Our target is a bacterial short-chain dehydrogenase, with this sequence: MGKMTGKVALISGGAEGIGGTVAELFVAEGGSVMLGDLQLEKAKAHAAKLGPNADAVQLDVRSLEQWEAAVAATLARFGKLTTLCNIAGISEPGNTVDVDLDSWHRHIDINLTGSFYGCRAAIPALAASGEPATIVNVGSMLAQRASGNMAAYCASKAGVTHLTKTVALDCAERGLKIRANTVHPGAIRTPMYNRYLNAGGATPEQIEAVMASAHPMGRVGEPDEVARAILFLSCEDSSFTSGTDLNVDGASAIRS

We start from an 89-residue minibinder: SDDENKEKLKVLLKLLSAILKDLEEELEESESDSDSDSDDDDSSINKNKKYWIKTIKKLIEKAEDSDDDDTEELIDQMLELLEELFGFN

Structure prediction before any mutation:
Amino acid sequence: MGKMTGKVALISGGAEGIGGTVAELFVAEGGSVMLGDLQLEKAKAHAAKLGPNADAVQLDVRSLEQWEAAVAATLARFGKLTTLCNIAGISEPGNTVDVDLDSWHRHIDINLTGSFYGCRAAIPALAASGEPATIVNVGSMLAQRASGNMAAYCASKAGVTHLTKTVALDCAERGLKIRANTVHPGAIRTPMYNRYLNAGGATPEQIEAVMASAHPMGRVGEPDEVARAILFLSCEDSSFTSGTDLNVDGASAIRS
Amino acid sequence: SDDENKEKLKVLLKLLSAILKDLEEELEESESDSDSDSDDDDSSINKNKKYWIKTIKKLIEKAEDSDDDDTEELIDQMLELLEELFGFN
């Protein structure tokens, strides 16, 4: 019996990347998933590949109305909501004086406000499920280890971290069977990284060696490694874990 | 070591140059598919590409003008940019 049997997840950023991998893992573990994504056609294609226990919905996380519609669509399609994963986000560089102000606002609006809207829209449905429910918000190692050239991103992900602790306390104090936790990925293999392993006349071995020198465990992580951490926080194995920070970063945040 | 740092820089320049070429091509195709007057067509994706192109060009130019004393700092800057670009944050 799978770890997500009987569970229904709404996943923002579910069309690809970590979110797409979480969706795959949840379905493989017996769950049902609604993929919320700005890129609806990509989300539909991924959901179709996963089979009848997956579906997709348009979701711009900056819109509370679209969040409310995504929750309603999840309830209509699968009958309940037990699991929220706030995974959608952006990352753009910029030091304090040079970061584009539009970029600053987009980080706040998407990474932080978007996660808040997800929690706000989903909690009534999570509580109404009548069973233990979970929220997992994706932070970043940069929520804990600042980078001088990532002002907007660091601020937004630090905000997500503390918001998550507030949500965990609020739910517990009100007697809601909802746990809320943050996963902090470090450097995780992406399709973009894989695309460039052969590029520019450098060999994959040369590129991997250079990138390895920047990571304490000598490699980047795999999306499945983050997805398994999210699964742990989304299932009964973590039933007494709420308000925590789970680092999946190969010791990068604590590097000297 | 100095030899290790010089080799890292060579690999990083090859990688950044390849990424720059692809980003320039993708942006050109994207702007060709969308009309030139729509704010909806200047999405976060296209704004990110424009920013990455500008930033990569600055680092490549800086590397071409650098002397030996700058190599370690430049490697750190290039690795940081690649971490950001590859979504390793």
């Amino acid at each position: 019996m799978g770890k997500m049997t009987g569970k229904v997840a709404l996943i923002s950023g579910g069309a690809e990347g970590i979110g797409g991998t979480v969706a795959e893992l949840f379905v493989a573990e017996g769950g049902s998933v609604m993929l919320g994504d700005l890129q609806l056609e990509k989300a539909k294609a991924h959901a179709a590949k996963l089979g009848p226990n997956a579906d997709a919905v348009q979701l711009d996380v900056r819109s509370l109305e679209q969040w409310e519609a995504a929750v309603a669509a999840t309830l209509a399609r699968f009958g309940k909501l037990t699991t929220l994963c706030n995974i959608a986000g952006i990352s753009e560089p910029g030091n304090t004086v040079d970061v584009d102000l539009d970029s600053w606002h987009r980080h706040i609006d998407i990474n932080l406000t978007g996660s808040f809207y997800g929690c706000r829209a989903a909690i009534p449905a999570l509580a109404a499920s009548g069973e233990p429910a979970t929220i997992v918000n994706v932070g970043s190692m940069l929520a804990q280890r600042a980078s001088g050239n990532m002002a907007a991103y660091c601020a937004s992900k630090a905000g997500v971290t503390h918001l998550t602790k507030t949500v965990a306390l609020d739910c517990a104090e009100r007697g809601l069977k909802i746990r809320a936790n943050t996963v902090h990925p470090g450097a995780i293999r992406t399709p973009m990284y894989n695309r460039y392993l052969n590029a520019g006349g450098a060999t994959p071995e040369q590129i991997e060696a250079v990138m390895a020198s920047a990571h304490p465990m000598g490699r980047v992580g795999e999306p499945d490694e983050v997805a398994r951490a999210i699964l742990f926080l989304s299932c009964e194995d973590s039933s007494f874990t709420s308000g925590t920070d789970l680092n999946v970063d190969g010791a990068s945040a604590i590097r000297s | 070591s100095d030899d290790e740092n010089k080799e890292k820089l060579k690999v990083l320049l090859k990688l950044l140059s390849a990424i720059l070429k692809d980003l320039e091509e993708e942006l050109e195709e994207s702007e060709s598919d969308s009309d030139s007057d729509s704010d909806d067509d200047d999405s976060s994706i296209n704004k990110n590409k424009k920013y990455w192109i500008k930033t990569i060009k600055k680092l490549i130019e800086k590397a071409e003008d650098s002397d030996d004393d700058d190599t370690e700092e430049l490697i750190d800057q290039m690795l940081e940019l690649l971490e950001e670009l590859f979504g390793f944050n």

Let's walk around the site. The binder's first helix lies along a largely hydrophobic stretch of the target that includes Y196, I207 and V210. Its second helix meets a more polar patch around the target's E92, P93 and R106. Its third helix and tail reach in among the target's L142, A187, M192, Y193 and M211.

Every structure and outcome you'll see is computed, with no experiment behind it. Each candidate makes one or two replacements in the best binder so far, the current lead.

We begin with N48E, in the second helix, where the asparagine hydrogen-bonds to the target's E92. It yields a binder predicted to grip the target less firmly than the current lead. The glutamate reaches the target's I90 and the backbone of S91, but it also lies against E92, and neighbouring negative charges probably carry a cost.

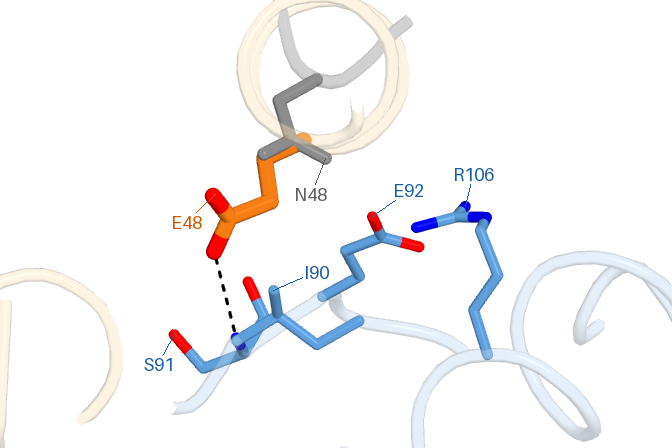
N48E beside target residues I90, S91, E92 and R106, with the old side chain gray, the new one orange and the target's residues blue. Throughout, dashed lines are the polar contacts of just the one model drawn; the text goes by what most predictions agree on, which may be fewer bonds.

Next comes L85R, in the third helix, where leucine rests against the target's M192. Set against the current lead, its predicted binding is inferior. Arginine still touches M192, but a charged group is presumably a poorer partner for that greasy side chain.

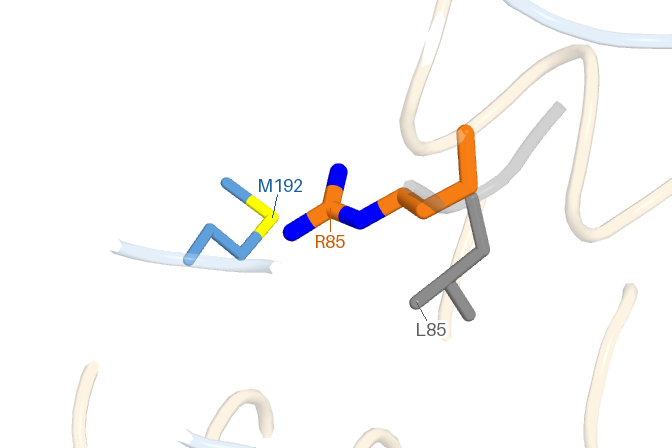
L85R next to the target's M192.

K14P replaces a first-helix lysine that lies against G200 and A202 in a target loop. In modelled binding, this variant underperforms the current lead. Proline keeps only the G200 contact and, lacking a backbone amide hydrogen, may also disturb the helix.

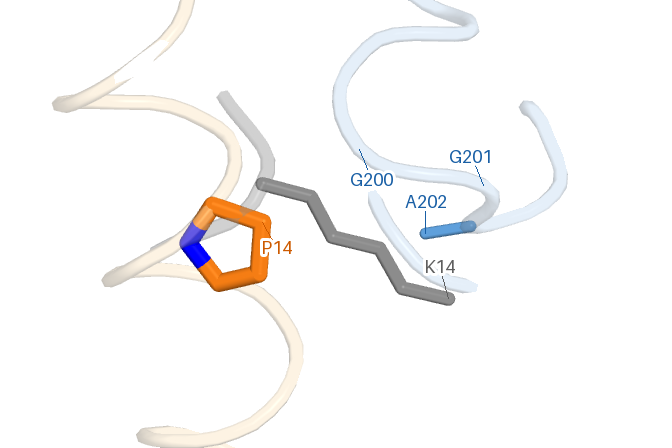
K14P with the target's G200, G201 and A202.

K14I/F88M changes that same lysine along with a tail phenylalanine nestled among the target's A187, Y193, M211 and V220. The pair gives a weaker predicted grip than the current lead. Isoleucine touches the target's G201 and A202, while methionine finds no lasting partner in this candidate. Losing the tail contacts may matter, but this comparison cannot tell us which replacement is responsible.

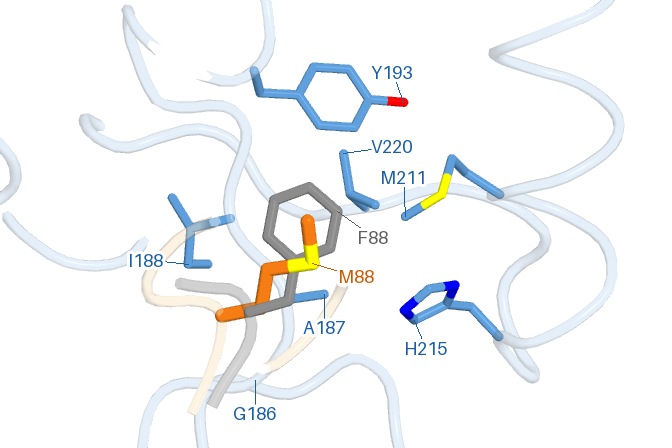
The F88M part of K14I/F88M, with target residues including A187, Y193, M211 and V220.

Now take N48D, at the asparagine that bonds to the target's E92. Compared with the current lead, its computed binding is far inferior, and the binder cannot be placed reliably. We have no new contacts to read, but both acids have now lost here, which suggests repulsion from E92.

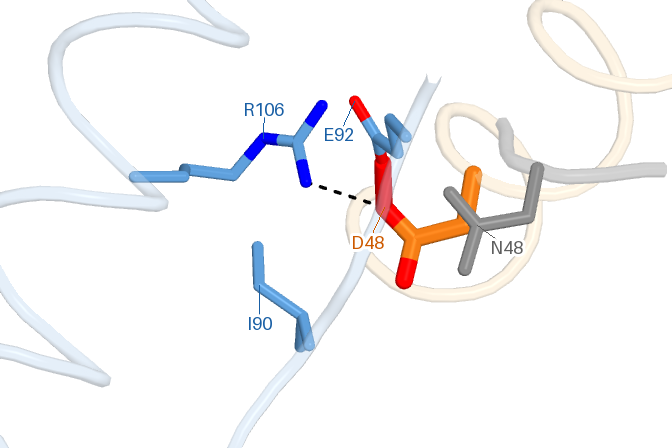
N48D with the target's I90, E92 and R106.

E80L replaces a third-helix glutamate that hydrogen-bonds to the target's S147. Its predicted binding falls short of the current lead's. Leucine still touches S147 but cannot make that bond, and a new salt bridge from binder K58 to target D98 apparently does not compensate.

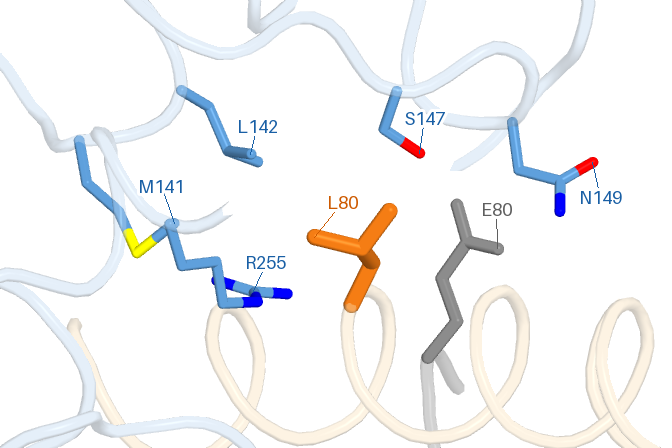
E80L with target residues including S147, N149 and R255.

Y51R/E80Y changes that glutamate together with a second-helix tyrosine that only grazes the target's P93. The resulting binder is expected to hold far less firmly than the current lead. No trustworthy arrangement of the complex emerges, so contacts cannot explain the loss, and neither replacement can be singled out.

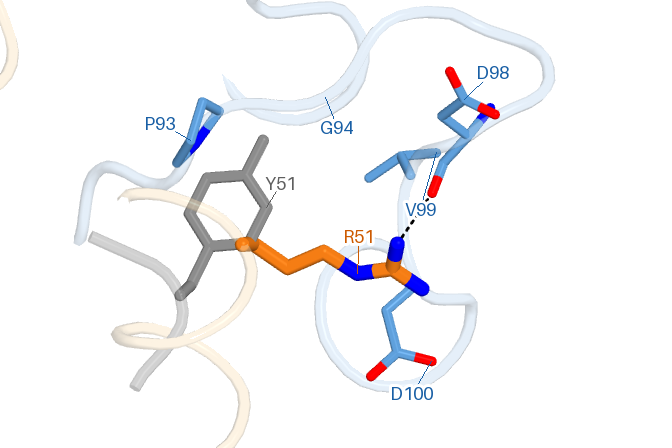
The Y51R part of Y51R/E80Y, with target residues including P93, G94 and D98.

What about I19L, in the first helix, where isoleucine leans on the target's Y196? Beside the current lead, its modelled binding proves inferior. Leucine keeps the Y196 contact, and the binder's tail even gains backbone hydrogen bonds, so the contacts leave this result unexplained.

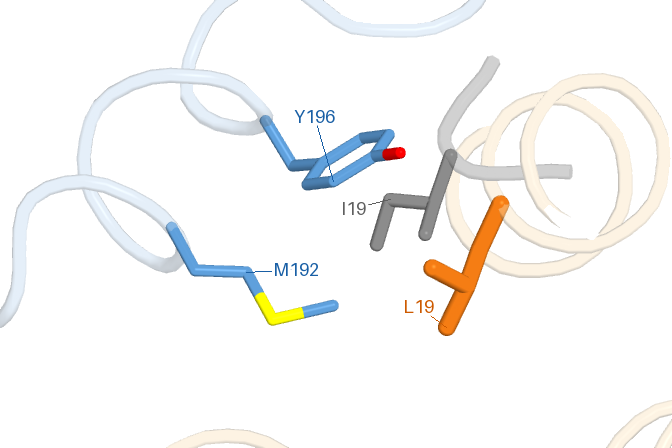
I19L with the target's M192 and Y196.

Now F88M alone, replacing the ring that sits among the target's A187, Y193, M211 and V220. Its predicted binding outperforms the current lead's, and we carry it forward. Methionine gives up M211, keeps the others and adds the target's I188, with a hydrogen bond between the two backbones. A flexible side chain plausibly lets the tail settle against that loop. The earlier loss with K14I/F88M therefore seems to stem from K14I, at least in that combination.

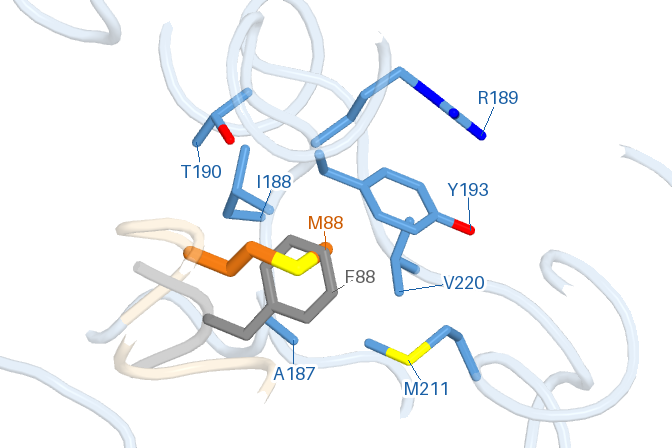
F88M with target residues including A187, I188, Y193 and V220.

E84Y replaces a third-helix glutamate lying against the target's P93 and M150. It yields a binder computed to grip far less firmly than the current lead. Tyrosine touches the target's L142, S147 and M150, but the binder shifts, and its Y51, F86 and M88 each lose a contact. The ring may be too bulky for the original fit.

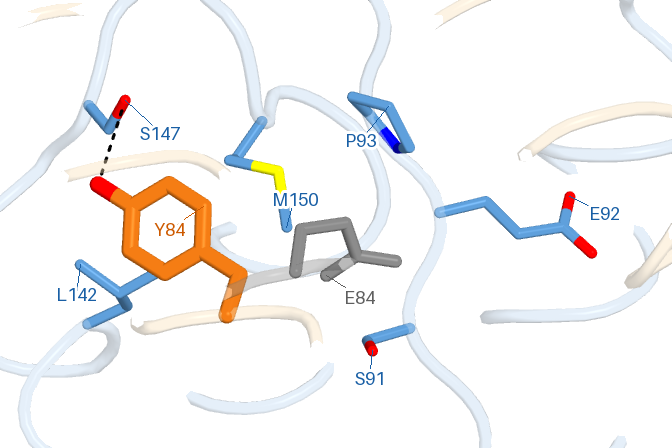
E84Y with target residues including P93, L142, S147 and M150.

In K14F/F86Y, the lysine being replaced just brushes the target's G200 to A202 loop. The third-helix phenylalanine sits among the target's M192, Y193, Y196 and M211, its backbone bonded to T190. Weighed against the current lead, predicted binding is inferior. Yet the binder's Y86 keeps all those contacts, and its F14 settles onto the loop. Burying a hydroxyl could be costly, though every candidate altering position 14 has also lost.

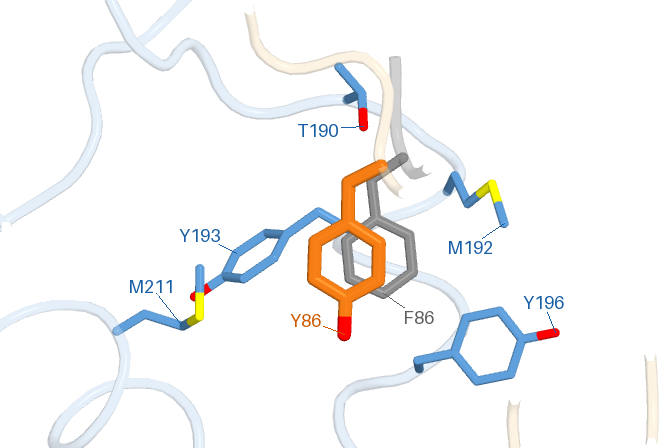
The F86Y part of K14F/F86Y, with the target's T190, M192, Y193, Y196 and M211.

E83K/E84L replaces neighbouring glutamates: the first touches the target's A187 and hydrogen-bonds to H215, while the second touches P93 and M150. In modelled binding, the variant trails the current lead. Leucine makes broad contact and lysine bonds to the backbone of the target's A214, but the lysine also approaches the positive R255. The binder shifts, and its M88 loses hold of target I188. Repulsion and displacement may both contribute.

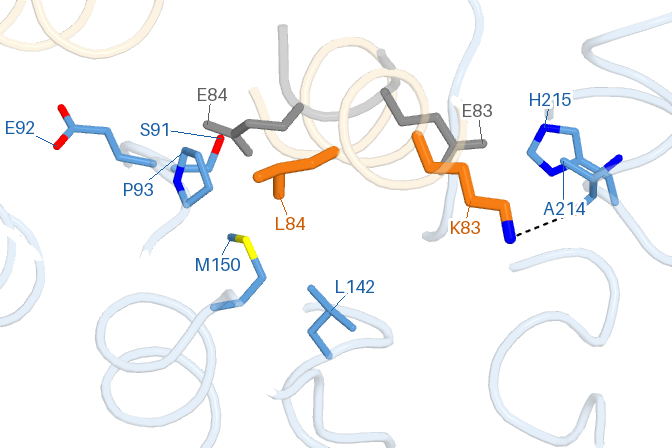
E83K/E84L with target residues including P93, M150, A214 and H215.

L79I/N89V changes a third-helix leucine resting on the target's V210 and M211, and the terminal asparagine, which touches L142 and Y153. This binder is predicted to grip more firmly than the current lead, so both replacements join F88M. Isoleucine adds the target's A214. Valine lies against the target's L142 and A187, with backbone hydrogen bonds to S140 and Y153. A snugger hydrophobic fit is a likely reason, though we cannot divide the credit.

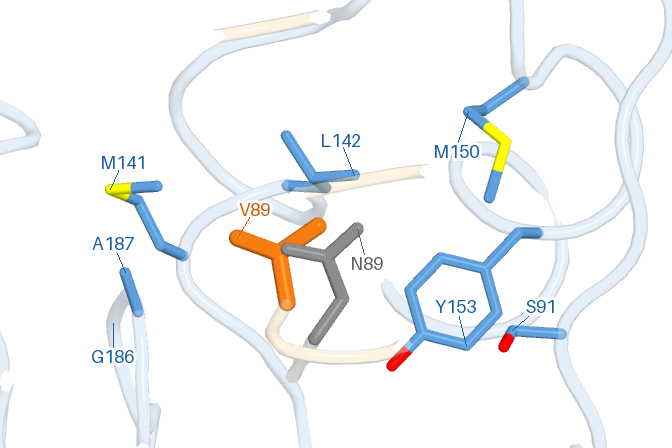
The N89V part of L79I/N89V, with target residues including L142, Y153 and A187.

On to Y51F/E83L. By now the tyrosine lies against the target's P93, G94 and D98, and hydrogen-bonds to N149 and the backbone of N95. The glutamate still bonds to the target's H215. Set beside the current lead, computed binding is inferior. Phenylalanine retains only P93, and leucine touches the target's A187 and M211. Both positions lose their hydrogen bonds, so either could be responsible.

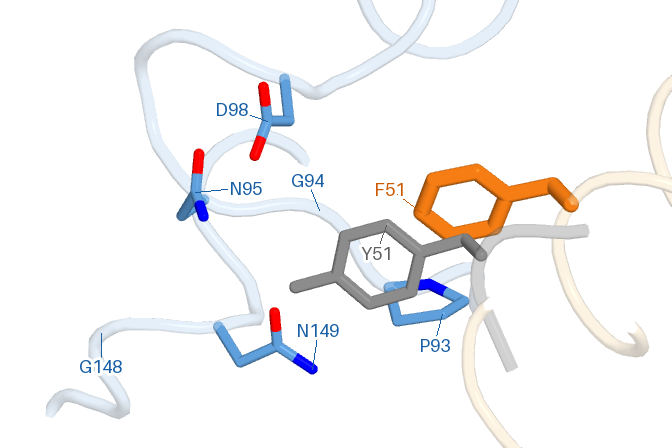
The Y51F part of Y51F/E83L, with target residues including P93, N95 and N149.

Y51F alone removes just the hydroxyl from the tyrosine that bonds to the target's N95 and N149. Its predicted binding roughly parallels that of the current lead, which we keep. The ring still touches the target's P93, G94, D98 and N149. So the hydroxyl looks dispensable, and E83L becomes the likelier cause of the previous loss.

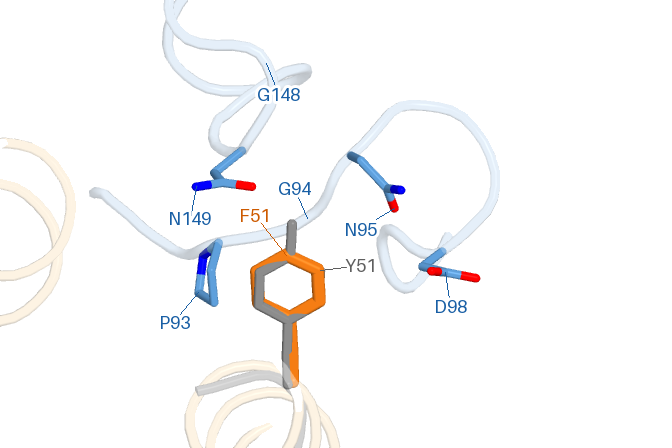
Y51F with target residues including P93, G94, D98 and N149.

Y51F/T55Q changes the same tyrosine plus a second-helix threonine that only skims the target's N149. It yields a binder expected to grip about as firmly as the current lead, which again stays. The ring rests on the target's P93, G94 and N149, while glutamine hardly reaches N149 either, suggesting that position 55 contributes little.

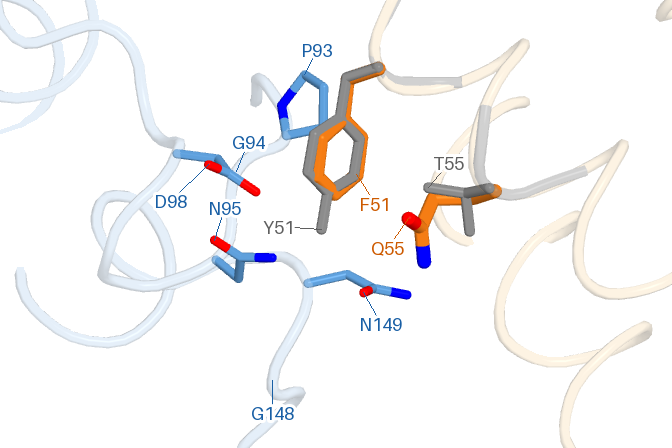
Y51F/T55Q with target residues including P93, G94 and N149.

That leaves L79I/F88M/N89V as our best design, with a confidently modelled interface and far better predicted binding than the start. Here is its sequence: SDDENKEKLKVLLKLLSAILKDLEEELEESESDSDSDSDDDDSSINKNKKYWIKTIKKLIEKAEDSDDDDTEELIDQMIELLEELFGMV

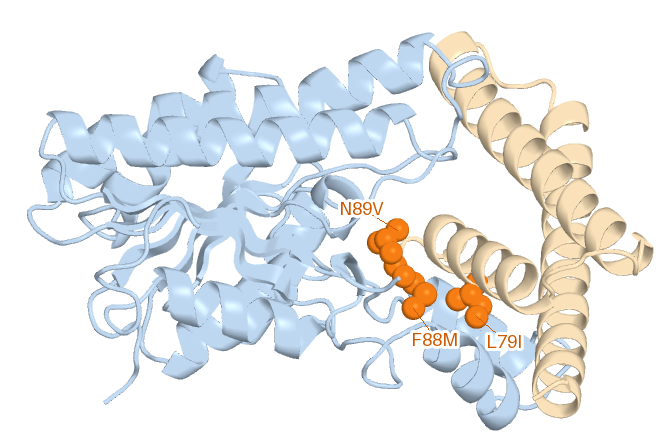
The whole final complex, with the target pale blue, the binder pale orange and the side chains of L79I/F88M/N89V as orange spheres.

So what does this target want? The predictions favor a hydrophobic third helix and tail on the binder: leucine at 85, phenylalanine at 86, flexible methionine at 88, and isoleucine at 79 paired with valine at 89, all secured by backbone hydrogen bonds. The binder's V11, L12, L15 and I19 extend that nonpolar surface along the first helix.

Around this core, they favor keeping the binder's glutamates at 80, 83 and 84, which end up paired with the target's R255, H215, and S147 and N149, respectively. They also favor neutral asparagine at 48, lysine at 14, and an aromatic ring at 51, with or without its hydroxyl.

They argue against an acid at 48, proline at 14, arginine at 85, a bulky ring at 84 and probably a positive charge at 83. Even a replacement as mild as I19L lowers predicted binding, so don't assume that keeping a contact, or adding others, makes a better design.